Client: The target is the HTH lacI-type domain-containing protein from Frankia sp. BMG5.23: MGDTVPDSPVSVHTVVRVSGWTGTGYHLRMANPPNLDALRALAEKVETAERTLDDARRERDEAIRDVRKATTHTVDEIAEAARVSPSTVKTVIRGIR

The starting minibinder is: PSVIERIAAAIAEDFRKDPELRETFRRLVEEDGGSLERLIKFIAVHFEGEEDAESIYLLRAVESMSEGERRRLVRRVERALREVEAQ

Predicted structure:
Amino acid sequence: MGDTVPDSPVSVHTVVRVSGWTGTGYHLRMANPPNLDALRALAEKVETAERTLDDARRERDEAIRDVRKATTHTVDEIAEAARVSPSTVKTVIRGIR
Amino acid sequence: PSVIERIAAAIAEDFRKDPELRETFRRLVEEDGGSLERLIKFIAVHFEGEEDAESIYLLRAVESMSEGERRRLVRRVERALREVEAQ
Repeated sequence: MGDTVPDSPVSVHTVVRVSGWTGTGYHLRMANPPNLDALRALAEKVETAERTLDDARRERDEAIRDVRKATTHTVDEIAEAARVSPSTVKTVIRGIR
Repeated sequence: PSVIERIAAAIAEDFRKDPELRETFRRLVEEDGGSLERLIKFIAVHFEGEEDAESIYLLRAVESMSEGERRRLVRRVERALREVEAQ
């Protein structure tokens, strides 16, 4: 006589214990459920941020080249100002990136 | 240590300090299967303009390497990157 009531854990007798919150209080804004269009929009936002970072890096690198050509500042001074290593400055100056 | 090991150790120190440098090398390896000429230029540039005797010596060594030695150097620098990233 096995009492192997592995009981379906979802015995629905139903003690309805409701916590004091809806579970979604911060996550519900209006009647818009989670959806793939919203996820696609977020993916586009990530791609835009990546392009923006890439553009800023190109602009910084162009400025590094301009300073090197127009001034007597050393690689070390340029690296400190640009917040990159001297090696990165040298790769920019030599056209490796 | 060999010339190749000394070069790789110096570059590994830069890799530890500079994630953009790691990214640059990684991209060069991935482009078209990795241009040996561009990878060697990447390596050589780390020693260019430095005034210490070691950097001057190592730059001259890179410049004099045979194609086979250059391939070995690149493979060793690739290993150095992997070691840094595993830390």

Consultant: All structures and binding changes discussed here are computed, not measured in the lab.

Client: The first mutant swaps E to Y at position 20, in the binder's second helix, where E20 forms salt bridges with the target's R57, R60 and R97. Is it a weaker or stronger partner?

Consultant: Weaker, by prediction. Y20 lies against the target's R57 and T88 and hydrogen-bonds to D61 and R97, but that apparently doesn't repay the lost charge pairing. The starting design remains our reference.

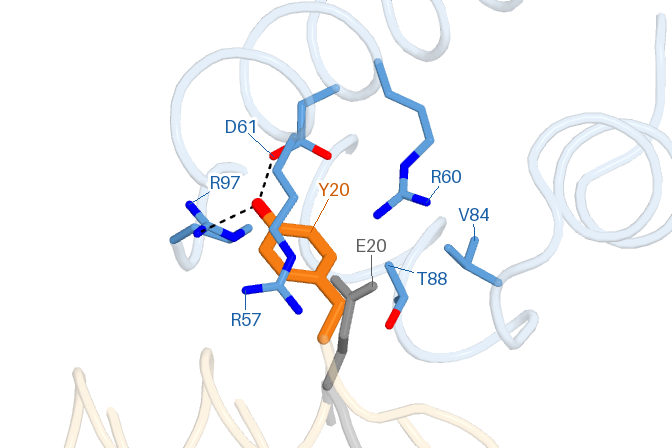
E to Y at position 20, with the old side chain gray, the new one orange and target residues, including R57, R60, D61 and R97, blue. Each close-up shows one of several predicted models, with close polar atoms joined by dashes; a bond that most other predictions lack is treated as absent in the text.

Client: K41, in the third helix, touches the target's I96 and hydrogen-bonds to its R94 backbone. Any benefit from K to Q at position 41?

Consultant: No predicted benefit, no harm. Q41 keeps the I96 contact without the hydrogen bond, which suggests that bond is dispensable.

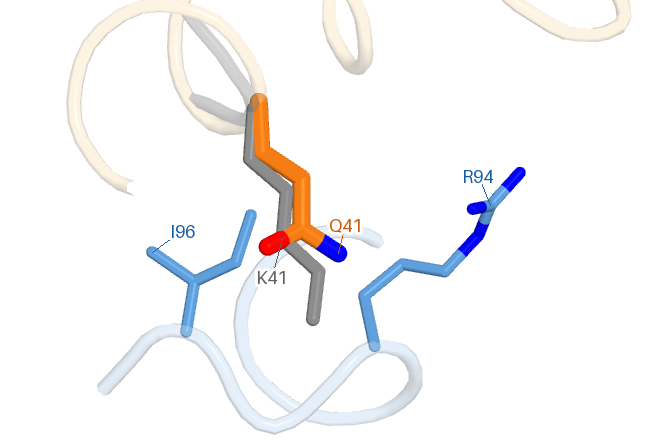
K to Q at position 41, beside the target's R94 and I96.

Client: Suppose those same two residues change together, E to Y at position 20 and K to E at position 41. Tighter or looser than the reference?

Consultant: Looser, as modelled. E41 gains a salt bridge with the target's R94, but position 20 again gives up its own, and the binder's R38 loses its hydrogen bond to the target's I96 backbone. The tyrosine alone could account for the decline.

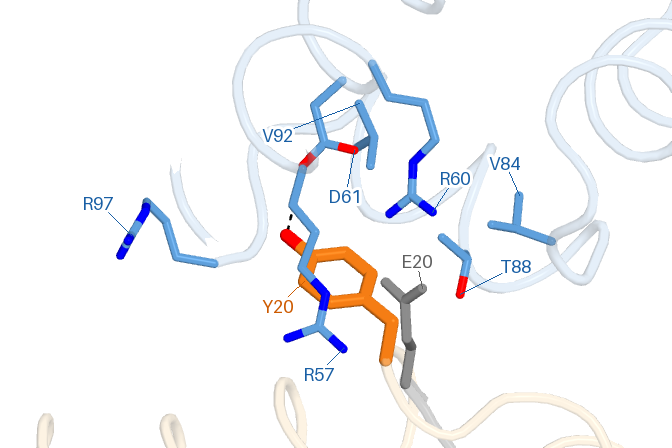
E to Y at position 20, near the target's R57, R60, D61 and R97.

Client: Can you tell me how binding shifts, if at all, with F to Q at position 47? F47, in the third helix, only grazes the target's K90.

Consultant: Predicted binding shifts downward. Q47 makes no lasting target contact, so the interface explains little. Perhaps the ring supports the binder's own fold.

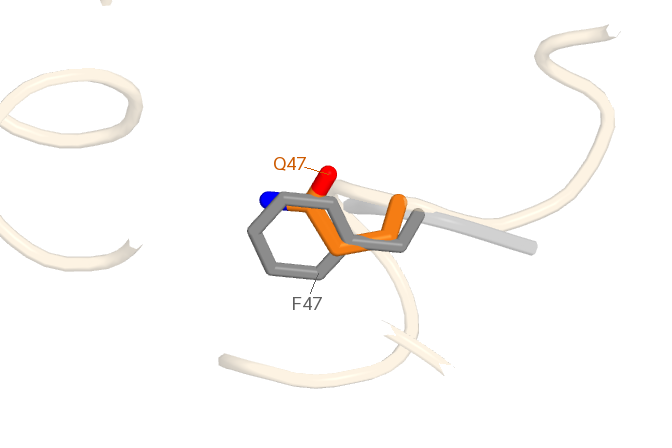
F to Q at position 47, with no target residue close enough to draw.

Client: In that helix, V45 rests against the target's K90, R94 and I96. True or false: V to F at position 45 changes binding very little.

Consultant: False; predicted binding deteriorates. F45 still meets R94 and I96 and has a backbone hydrogen bond to K90, but no longer nestles against that lysine. The site probably suits a compact side chain.

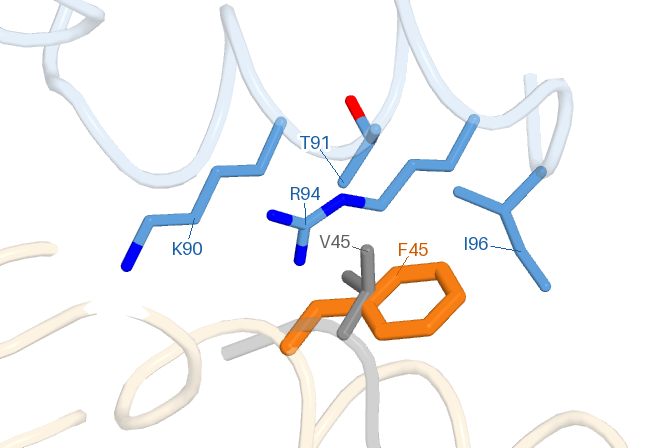
V to F at position 45, among the target's K90, T91, R94 and I96.

Client: Now take E to Y at position 20 with T to I at position 24. E20 has its arginine partners, while T24, a turn along, just brushes the target's I96 and R97. Weaker or stronger?

Consultant: Stronger, the predictions say, and this mutant becomes the reference. Y20 again hydrogen-bonds to the target's D61 and R97, while I24 settles against T91 and R97. The binder's R27 pairs with the target's D54, as it does with the tyrosine alone. Since that single swap fares worse, isoleucine makes the difference, probably by adding nonpolar contact beside the ring.

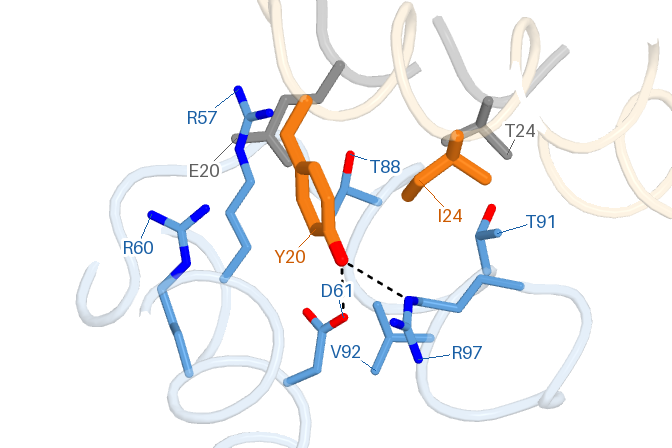
E to Y at position 20 and T to I at position 24, with target residues including R57, D61, T91 and R97.

Client: Any benefit from H to L at position 46? H46, in the third helix, touches the target's S87 and makes a backbone hydrogen bond with K90.

Consultant: Neither benefit nor harm is predicted. L46 preserves both interactions, so the histidine ring seems unnecessary, though some neighboring contacts rearrange. The reference keeps H46.

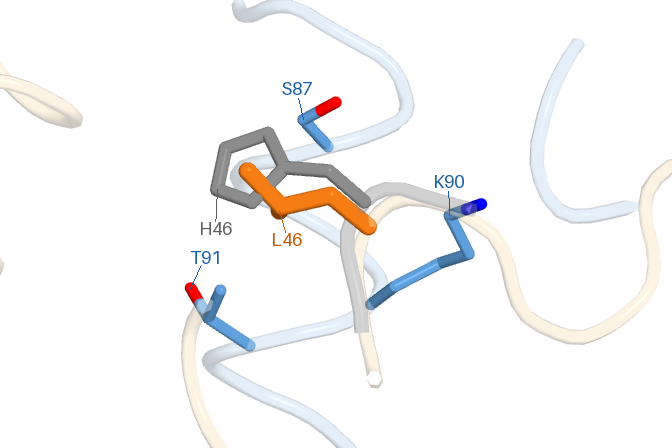
H to L at position 46, near the target's S87, K90 and T91.

Client: What about I to Q at position 24 with R to P at position 38? I24 contacts the target's T91 and R97, and R38, in the third helix, hydrogen-bonds to the I96 backbone. Tighter or looser?

Consultant: Much looser, by prediction. Q24 hydrogen-bonds to the target's T88 and T91, but P38 hardly reaches I96, and the binder's Y20 loses its bond to R97. Proline may disturb the helix, or glutamine may replace nonpolar contact poorly; this mutant can't separate the two.

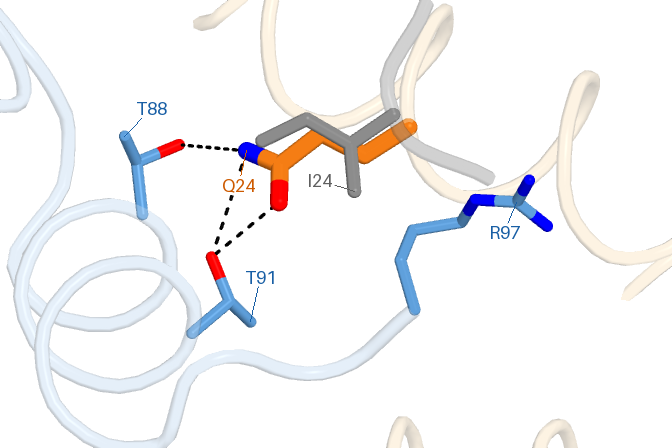
I to Q at position 24, beside the target's T88, T91 and R97.

Client: D14, in the first helix, hydrogen-bonds to the target's S87. How does binding shift with D to N at position 14, plus I to A at position 24, the contact with T91 and R97?

Consultant: Sharply downward in the prediction, with no reliable bound arrangement to inspect. Alanine may be too short to do isoleucine's job, but the asparagine could contribute too.

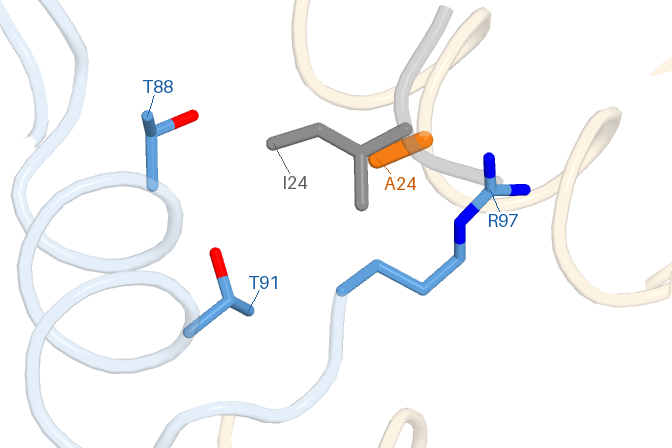
I to A at position 24, with the target's T88, T91 and R97.

Client: Two loop residues next. D18 touches the target's V84 and hydrogen-bonds to S85 and T88; E48 bonds to K90 through the backbone and pairs with R94. True or false: D to E at position 18 with E to K at position 48 changes little.

Consultant: False; predicted binding deteriorates greatly, and the binder's placement is uncertain. A longer side chain at 18 might overshoot its partners, while lysine at 48 would face positive charges. Either could be responsible.

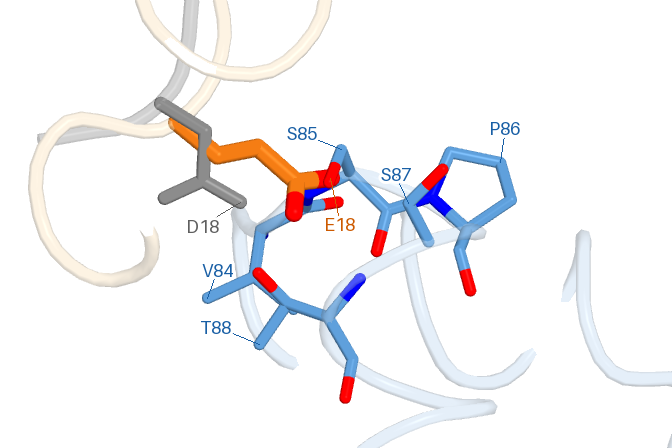
D to E at position 18, laid onto the reference's pose near the target's V84, S85, S87 and T88.

Client: Y20 lies against the target's R57, D61 and T88, hydrogen-bonding to D61 and R97. Does Y to F at position 20 make a weaker or stronger partner?

Consultant: Far weaker, as computed, with no trustworthy docking. Only the hydroxyl is removed, which suggests that a ring here needs those hydrogen bonds to sit among charged neighbors.

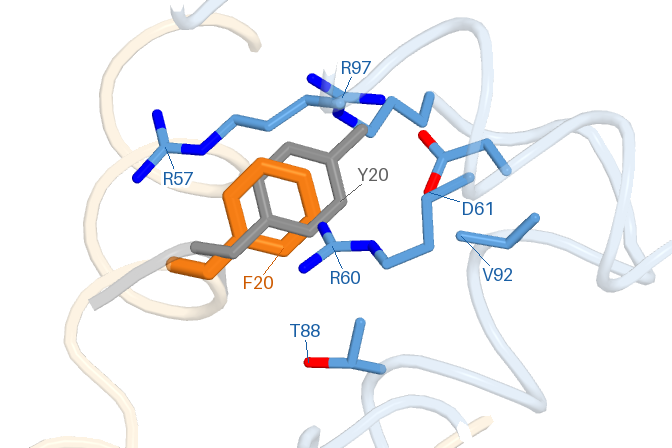
Y to F at position 20, near the target's R57, D61, T88 and R97.

Client: Any benefit from Y to D at position 20, replacing that ring and hydroxyl, together with F to E at position 47, which skims the target's K90?

Consultant: None. It's a major predicted liability, and no dependable complex emerges. Aspartate may fall short of the arginines that glutamate reaches, and losing F47 is already unfavorable in the earlier mutant. Their shares are unknown.

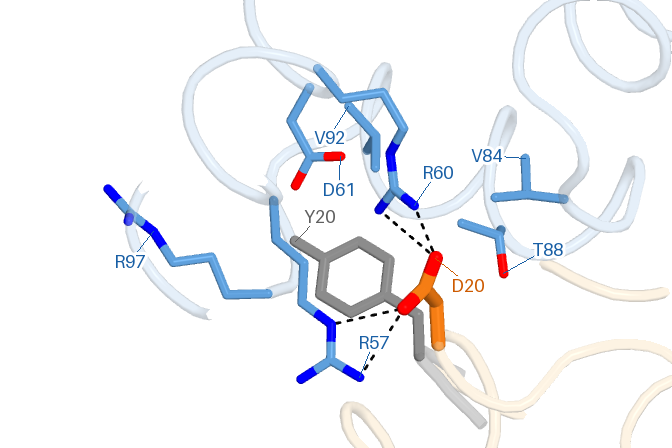
Y to D at position 20, near the target's R57, R60, D61 and R97.

Client: Consider I to E at position 24, against the target's T91 and R97, with E to Y at position 50, a loop residue salt-bridged to K90. Tighter or looser?

Consultant: Far looser, by prediction, and the binding position is unresolved. Putting a charge into a nonpolar contact could be costly, as could surrendering the salt bridge, but neither swap is isolated.

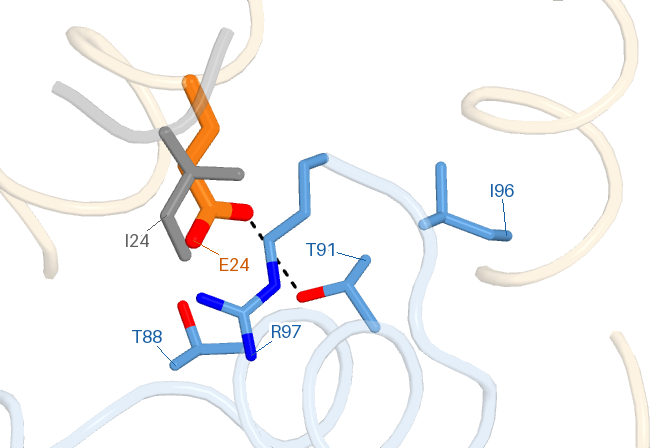
I to E at position 24, beside the target's T88, T91, I96 and R97.

Client: Can you say how binding shifts with D to Y at position 14, where the aspartate hydrogen-bonds to the target's S87?

Consultant: It doesn't appreciably shift in the prediction. Y14 leans on the target's S85 and S87 instead, so that hydrogen bond looks replaceable. The reference keeps D14.

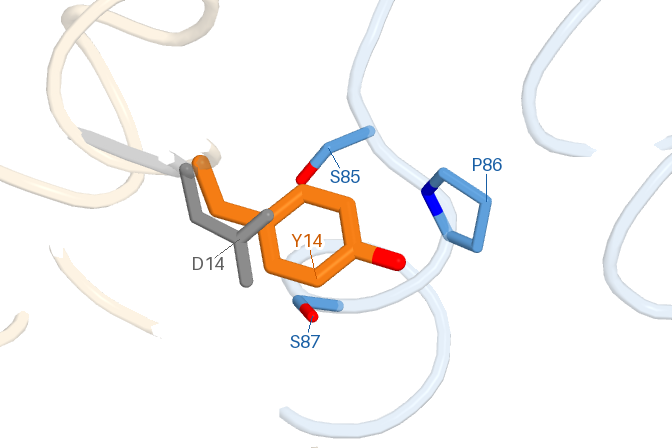
D to Y at position 14, beside the target's S85, P86 and S87.

Client: L21, in the second helix, contacts the target's S87 and T88. K41 touches I96 and sits near the similarly charged R94. True or false: L to A at position 21 with K to Q at position 41 changes little.

Consultant: False; predicted binding improves, and both swaps enter the reference. A21 only skims the target's T88, Q41 retains I96, and the binder's D14 loses its bond to S87. Alanine may ease crowding and glutamine may relieve repulsion. Glutamine alone is neutral in the starting design, but the background differs, so the credit stays undivided.

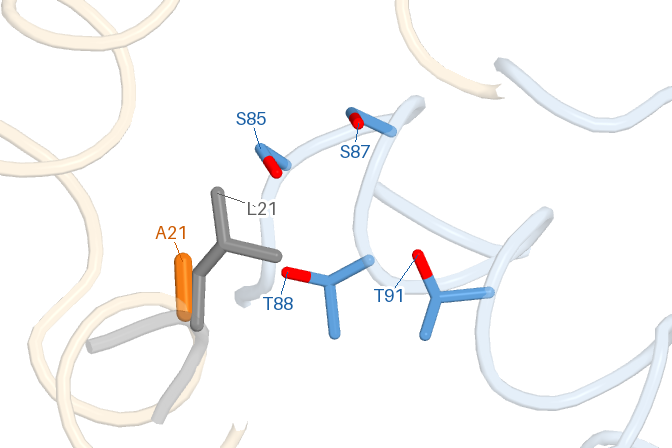
L to A at position 21, near the target's S85, S87, T88 and T91.

Client: V62, in the fourth helix, has no persistent target contact. Does V to I at position 62 give a weaker or stronger partner?

Consultant: Stronger, the modelling indicates, so this becomes the reference. I62 also stays clear of the target, and contacts don't explain the gain. Better filling within the binder is one possibility.

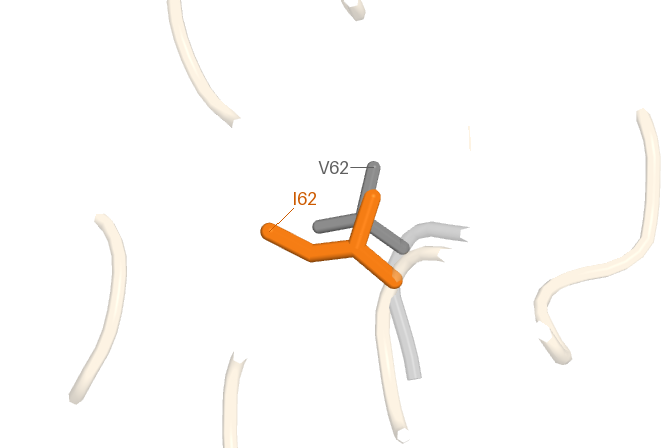
V to I at position 62, with no target residue near enough to show.

Client: Any benefit from D to N at position 18? D18 touches the target's V84 and hydrogen-bonds to T88 and to both the side chain and backbone of S85.

Consultant: None. The predicted loss is large, and the binder finds no convincing placement. Asparagine is similar in size but trades a charged hydrogen-bond acceptor for a neutral donor, so the site probably depends on a well-placed carboxylate.

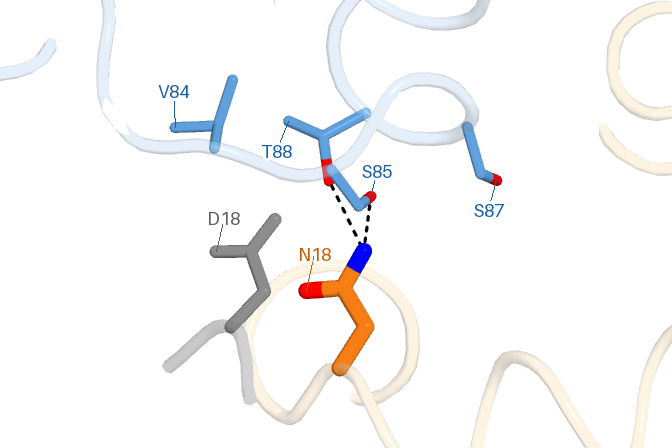
D to N at position 18, beside the target's V84, S85, S87 and T88.

Client: Which design comes out best overall?

Consultant: The one carrying Y20, A21, I24, Q41 and I62. Its modelled interface is confident, and its predicted binding is far better than the start's: PSVIERIAAAIAEDFRKDPYAREIFRRLVEEDGGSLERLIQFIAVHFEGEEDAESIYLLRAIESMSEGERRRLVRRVERALREVEAQ

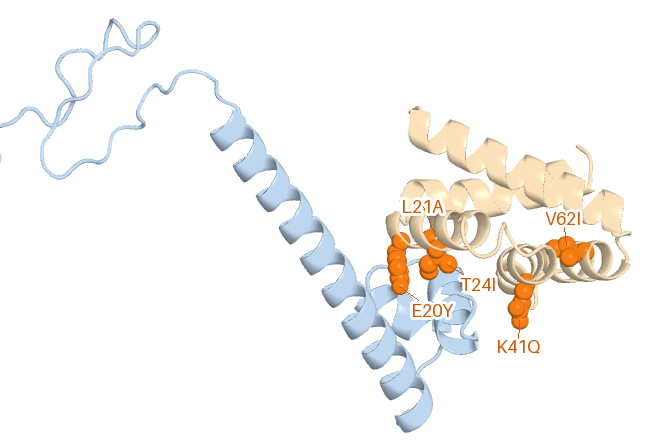
The final complex, with the target pale blue, the binder pale orange and side chains that differ from the start as orange spheres.

Client: So what does this target want from a binder?

Consultant: The predictions favor aspartate at 18, bonding to the target's S85 and T88, and tyrosine at 20, reaching D61 and R97, provided isoleucine at 24 accompanies it against T91. They favor compact valine at 45 against the target's K90 and I96. The best design also keeps acids at 48 and 50 facing R94 and K90, though neither is tested alone.

Alanine at 21 with glutamine at 41 helps predicted binding, as does isoleucine at 62, while 14 and 46 tolerate some change. The predictions discourage asparagine at 18, phenylalanine at 20 or 45, and glutamine at 47. With less certainty, since those swaps come in pairs, they also argue against alanine, glutamine or glutamate at 24, proline at 38 and a positive charge at 48.